# Fitting a minibinder to the strands and helices of a DUF1963 protein

The surface covered on this target, a DUF1963 domain-containing protein from the Bacillus cereus group, combined exposed backbone along a strand and a loop with a largely hydrophobic helical patch. A 64-residue minibinder paired its single strand with that backbone and laid its second helix across the patch, with its first helix alongside.

Target sequence: MPRAAKLRFEAGYQPVTLGDYRFEEFFRDAIHLEEIDDDSVEMEFHRLYNKHFESQGHKIRGYPFFTQTDPREWEETYQEHNTLLLQIDTDDSLGIMWGDCGIANFFIRKENLLNLNFSNVLYNWDCC

Starting binder: SEEEEFLEAIMELLDDRVQEALASEDEESEIIAKAYEAAAELLRNNGVVARYIHIEIEDDDDDD

Here is the predicted structure of the unmutated complex.
Amino acid sequence: MPRAAKLRFEAGYQPVTLGDYRFEEFFRDAIHLEEIDDDSVEMEFHRLYNKHFESQGHKIRGYPFFTQTDPREWEETYQEHNTLLLQIDTDDSLGIMWGDCGIANFFIRKENLLNLNFSNVLYNWDCC
Amino acid sequence: SEEEEFLEAIMELLDDRVQEALASEDEESEIIAKAYEAAAELLRNNGVVARYIHIEIEDDDDDD
């Protein structure tokens, strides 16, 4: 077993990730004020978005990363779990592996989190 | 709060990038400005707090 590990937390603020089931809705709302049909603008947006806003890794809150698709996209009963509680990535240094280089996500209803009620958490993991 | 201060810092950074791009007369500068404006809108409208977790494994090499 590995020895004890020290956790360091880095504060951040994250916009919706490309893999979140709500991305297209939020993106459309954000750019609707000005038409952005230029492929060059979309390419630059994706470049700077990936540069400034990390979607993978271990984190509390924020928005999820998926190796597949967001399970909340096609299971409407899952969409009430709209808040990412915890994301744990594959991490070779810790010996953590979710299948073949996958990632795990734990989702909770926002109201349950605000009430510190953790009795109903939606768990999902995926890999390539 | 700490979250509000962090958000304001990021929004200021993005706005500075937009202003720098708009001050340039290069054609690519307009593209860059629009891309940063879109990112700023996404952050403003649906940004959430995050706590990124960095894990440091303590070395237990007491043996050779």

Every structure and binding outcome here was computed rather than measured. Each round made several changes to the reference, meaning the best design so far, initially the starting binder. Residues belong to the binder unless marked as the target's.

## The second helix and the strand

Round 1 changed Y to T at position 36, N to V at position 46 and I to W at position 55. The variant showed greatly reduced predicted binding. Y36 had rested on target L48 and H52, N46 had hydrogen-bonded to the backbone of target V16, and I55 had sat among target L7, H58 and L94. The variant could not be placed reliably, so lost helix contacts and crowding by tryptophan were only possible causes.

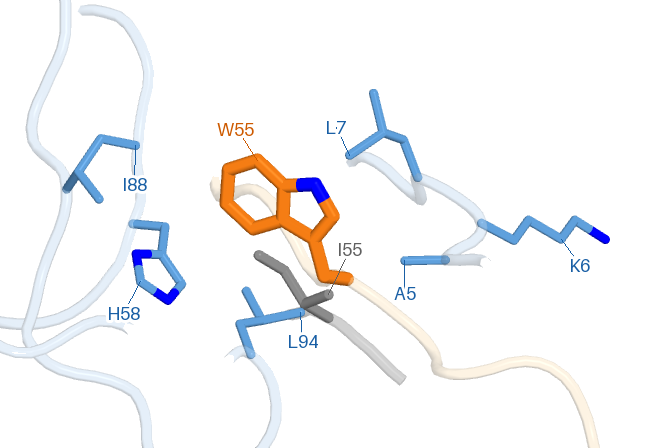
I to W at position 55 near target L7, H58 and L94, with the old side chain gray, the new one orange and target residues blue. Each close-up shows one of several predicted models, with close polar atoms joined by dashes; the text goes by what most predictions agree on, which may be fewer bonds.

In round 2, with Y to I at position 36, A to H at position 38 and N to M at position 45, the binder was predicted to bind less tightly. A38 had lain against target F45, while N45 only grazed target A30. No dependable pose emerged, but histidine may have been too large at 38, and the aromatic ring at 36 was again missing.

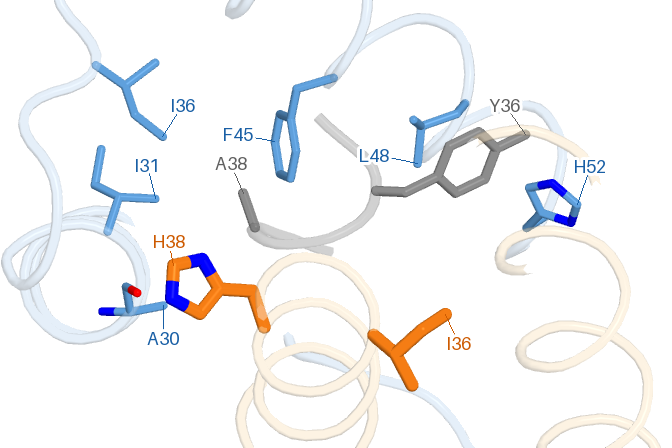
A to H at position 38 and Y to I at position 36, laid onto the reference pose near target F45, L48 and H52.

Round 3 brought I to L at position 31, A to N at position 38 and I to A at position 55, and a loss of predicted affinity against the reference. Position 31 shifted from target V41 to target I36, and position 38 from target F45 to target I31. A55 kept target L94 but no longer reached target L7 or H58, probably leaving that pocket underfilled.

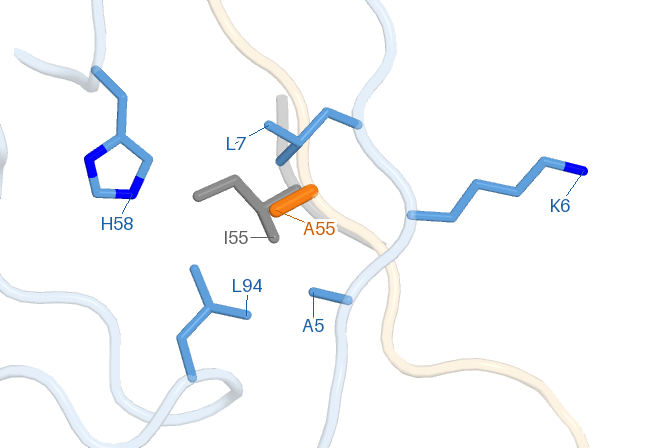
I to A at position 55, with target L7, H58 and L94.

The round 4 variant, I to H at position 31 and D to M at position 60, showed essentially unchanged predicted binding. H31 kept the contact with target V41 and added target S40, suggesting room for a polar ring. Position 60, in the tail, had no lasting contact in either form.

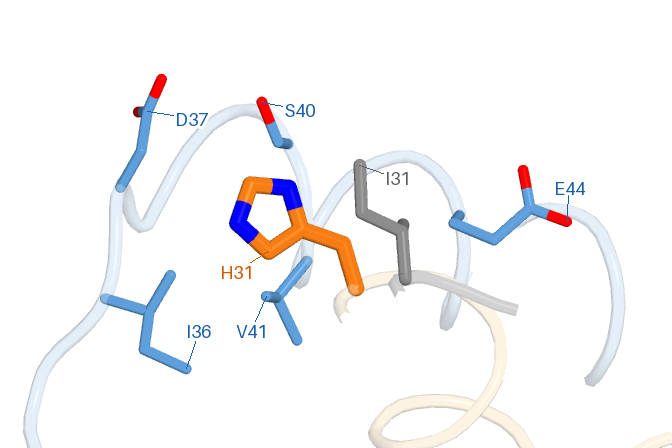
I to H at position 31, with target S40 and V41.

## Around the turn from helix to strand

With L to I at position 7, I to K at position 32 and V to H at position 49, the round 5 binder was modelled as binding about as tightly. Positions 7 and 49 still touched target Y13, and the backbone bond from 49 to target G62 survived. Position 32 only brushed the target before and after.

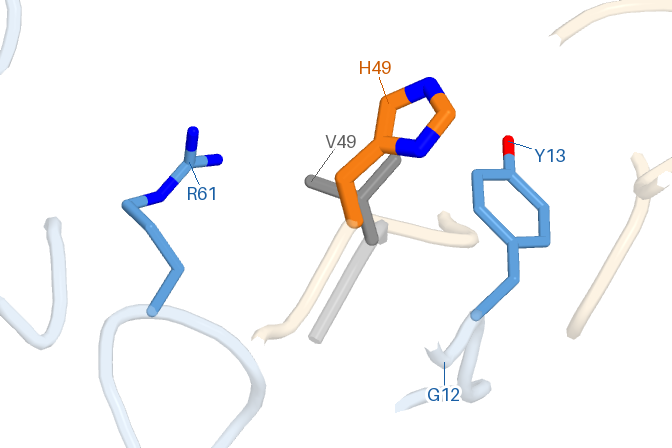
V to H at position 49, with target G12, Y13 and R61.

Compared with the reference, round 6's V to F at position 48, E to T at position 58 and D to Y at position 60 gave a large loss of predicted affinity. V48 had paired with the backbone of target Q14 and nestled against target G62 and Y63, while E58 had paired with target A4. A phenyl ring at 48 might have pried the strand away, though there was no trustworthy pose to check.

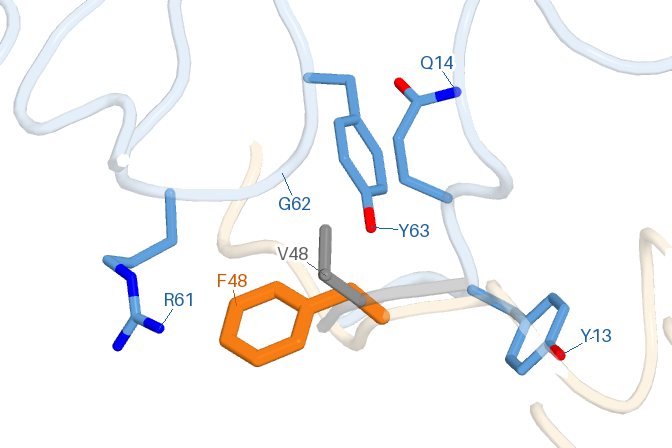
V to F at position 48, with target Q14, G62 and Y63.

Round 7 changed N to L at position 46 and Y to R at position 52, and showed reduced predicted binding. Leucine could not supply the side-chain hydrogen bond to target V16, and arginine replaced a ring that had covered target E10, G12 and K59. With the variant's placement uncertain, either could have been responsible.

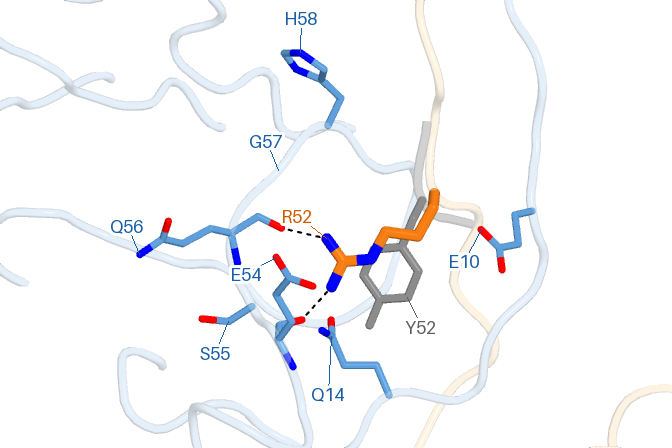
Y to R at position 52, with target E10, Q14 and E54.

With G to V at position 47, A to V at position 50 and D to S at position 60, the round 8 binder was expected to bind about as tightly. V50 kept its backbone pairing with target G12 and added packing on nearby target residues, including K59 and R61. V47 traded a backbone bond to target Y13 for packing on target Y13 and P15, while F6 and L7 lost contacts. Gains and losses may have cancelled.

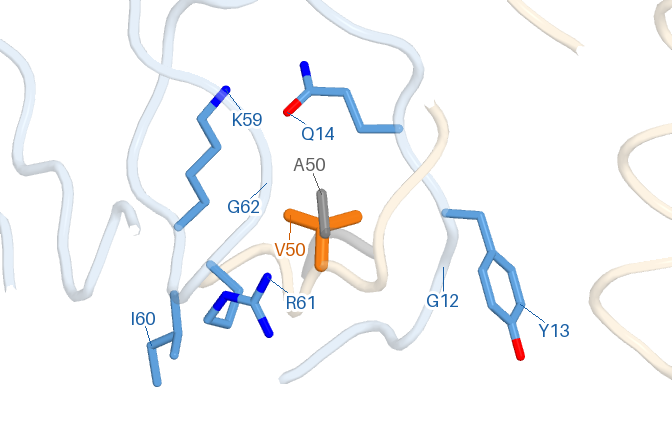
A to V at position 50, with target G12, K59 and R61.

Round 9, carrying N to D at position 45 and Y to W at position 52, showed no real change in predicted affinity. Position 45 lost only a glancing contact. W52 kept the backbone pairing with target E10 and still covered target G12 and K59, so a second kind of aromatic ring seemed acceptable.

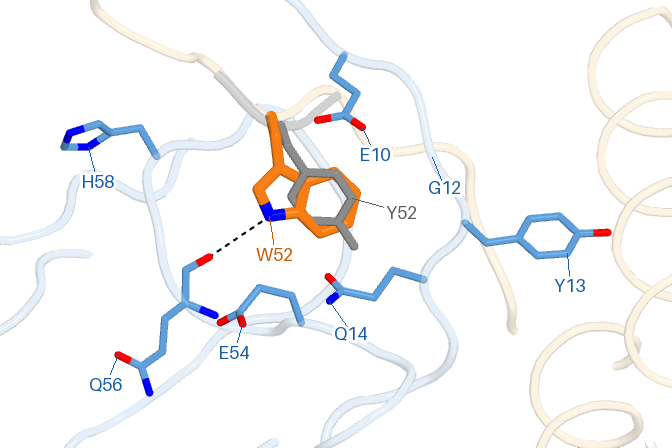
Y to W at position 52, with target E10, G12 and Q14.

The round 10 variant, E to W at position 41, N to L at position 46 and R to Y at position 51, showed reduced computed binding. W41 still touched target A30, and Y51 kept target A11 and I60. L46 stayed on target F26 but lost the bond to target V16, and V49 lost its pairing with target G62. This again suggested a role for the asparagine amide, although it was never changed alone.

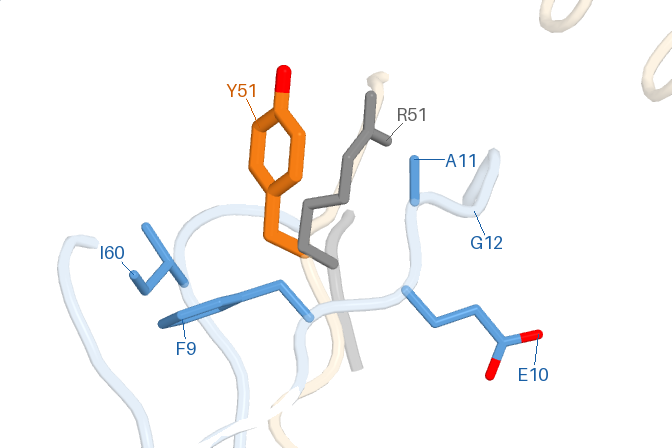
R to Y at position 51, with target A11 and I60.

In round 11, with L to W at position 43, R to Q at position 51 and D to M at position 60, the binder was predicted to bind less tightly. L43 had fitted against target Y13, Q14 and P15, and R51 against target A11. Tryptophan may have overfilled the first site, but no reliable pose was available to show it.

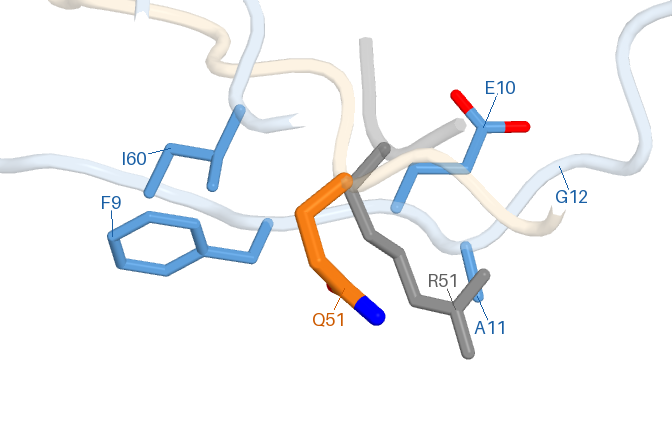
R to Q at position 51, with target F9, A11 and I60.

## Both helices and the start of the strand

Round 12 combined L to F at position 14, E to R at position 41 and A to V at position 50, for a large gain in predicted affinity. Where L14 had made no steady contact, F14 reached target H52 and F53. R41 kept target A30 and formed a salt bridge with target E35. V50 packed as in round 8, which had been neutral, so the new ring and charge were plausible contributors, though no change was isolated. All three were carried into the new reference.

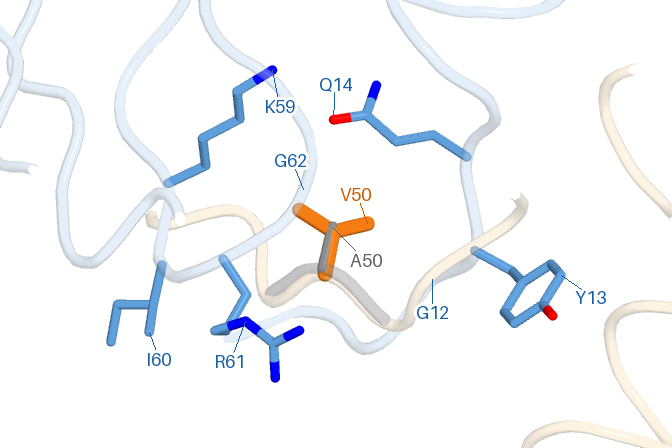
A to V at position 50, with target Y13, Q14 and G62.

The round 13 variant, A to M at position 39 and V to P at position 49, showed improved predicted binding. A39 had touched target F45 and Y49, and the longer, flexible methionine also reached target L48 and F53, apparently filling hydrophobic space. P49 preserved the contacts with target Y13 and G62 and may have stiffened the strand's start. Both changes joined the reference, their shares of the gain unknown.

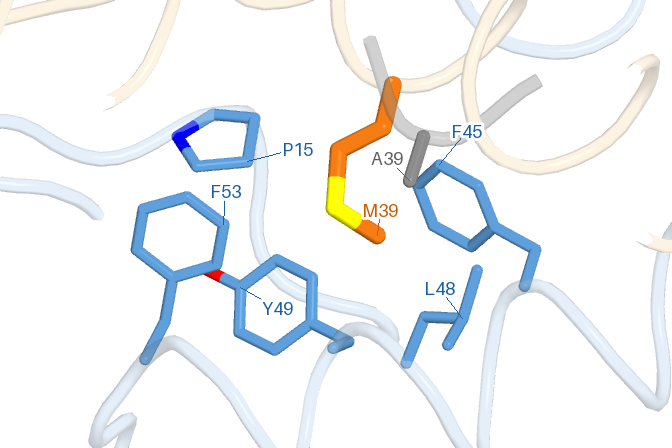
A to M at position 39, with target F45, L48, Y49 and F53.

## Along the strand and its neighbours

With F to Y at position 6 and H to K at position 54, the round 14 binder was modelled as binding about as tightly. Y6 stayed on target G12 and Y13. K54 kept its pairing with target R8 and exchanged a hydrogen bond to target E10 for a salt bridge with target E54, seemingly an even trade.

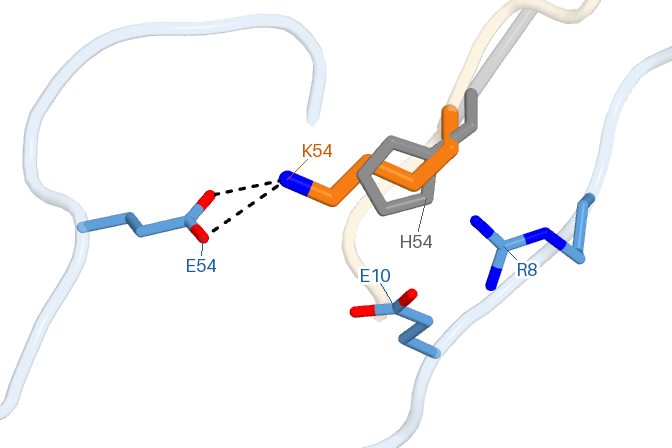
H to K at position 54, with target R8, E10 and E54.

Against the reference, round 15's A to L at position 38, V to A at position 48 and H to K at position 54 brought a loss of predicted affinity. A38 had only skimmed the surface, whereas L38 pressed on target I31, I36 and F45, and several first-helix contacts disappeared. A48 kept its partners with less side chain to bury. Since K54 had been tolerated, suspicion fell on 38 and 48.

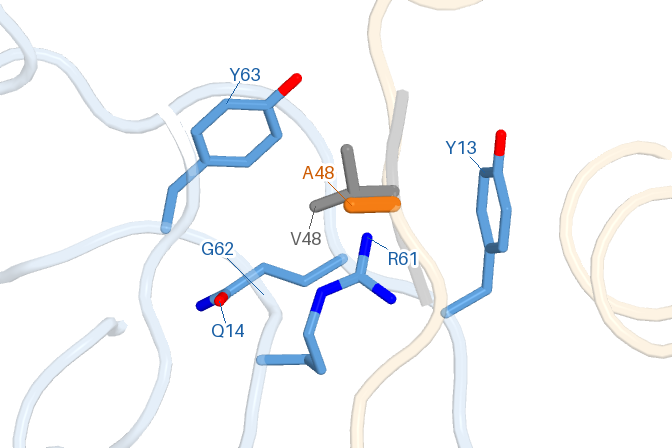
V to A at position 48, with target Q14, G62 and Y63.

Round 16 changed A to L at position 38, I to K at position 55 and D to T at position 61, and showed sharply reduced predicted binding. L38 behaved as before, and position 61 stayed free. K55 left target L7 and H58 and hydrogen-bonded to the backbone of target S93. A charged side chain probably made a poor substitute for isoleucine in that hydrophobic pocket.

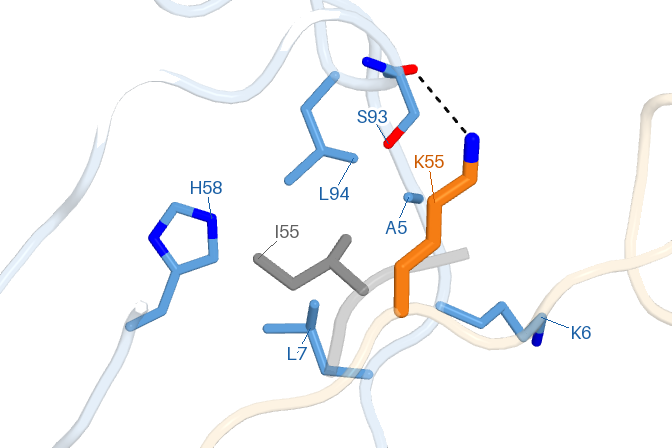
I to K at position 55, with target L7, H58, S93 and L94.

In round 17, with E to R at position 3, F to Y at position 6 and H to K at position 54, the binder was predicted to bind less tightly. Only R3 distinguished it from the neutral round 14 variant, which pointed to that change. E3 had rested on target A11, while R3 merely grazed target Y13. The contacts did not reveal whether lost packing or reversed charge mattered more.

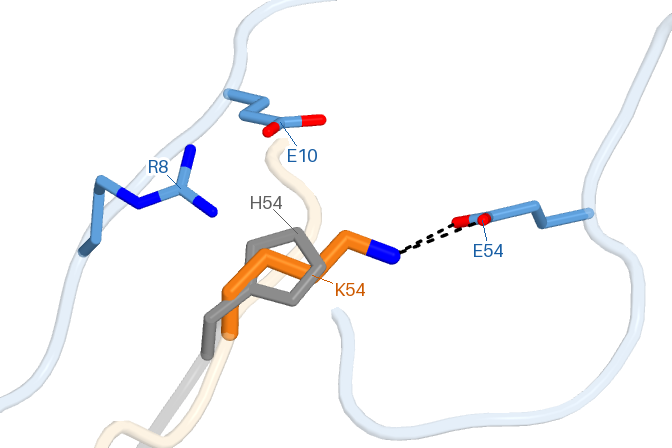
H to K at position 54, beside target R8, E10 and E54.

## The whole interface

The best design came from round 13, with far better predicted binding than the start. It carried F14, M39, R41, P49 and V50.

Final binder: SEEEEFLEAIMELFDDRVQEALASEDEESEIIAKAYEAMARLLRNNGVPVRYIHIEIEDDDDDD

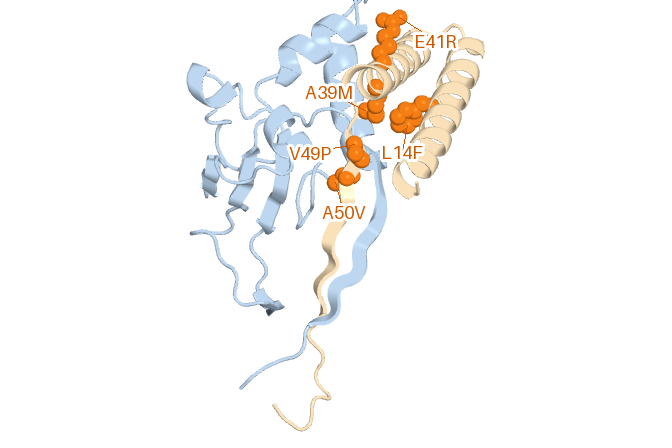
The final complex, with the target pale blue, the binder pale orange and side chains that differ from the start as orange spheres.

The predictions favored a strand paired with the target's backbone from position 48 to 58, with valine at 48, an aromatic ring at 52 and isoleucine at 55. They also favored, as groups, F14 against target H52 and F53 with R41 and V50, and M39 in the hydrophobic patch with P49. L42 and L43 supplied further hydrophobic packing, and N46 was best left in place. Positions 31, 32 and 60 looked permissive.

The changes to avoid, mostly inferred from combined rounds, were anything larger than alanine at 38, loss of the ring at 36, tryptophan at 43, hydrophobic replacements at 46, a much larger or smaller residue at 48 or 55, lysine at 55 and arginine at 3.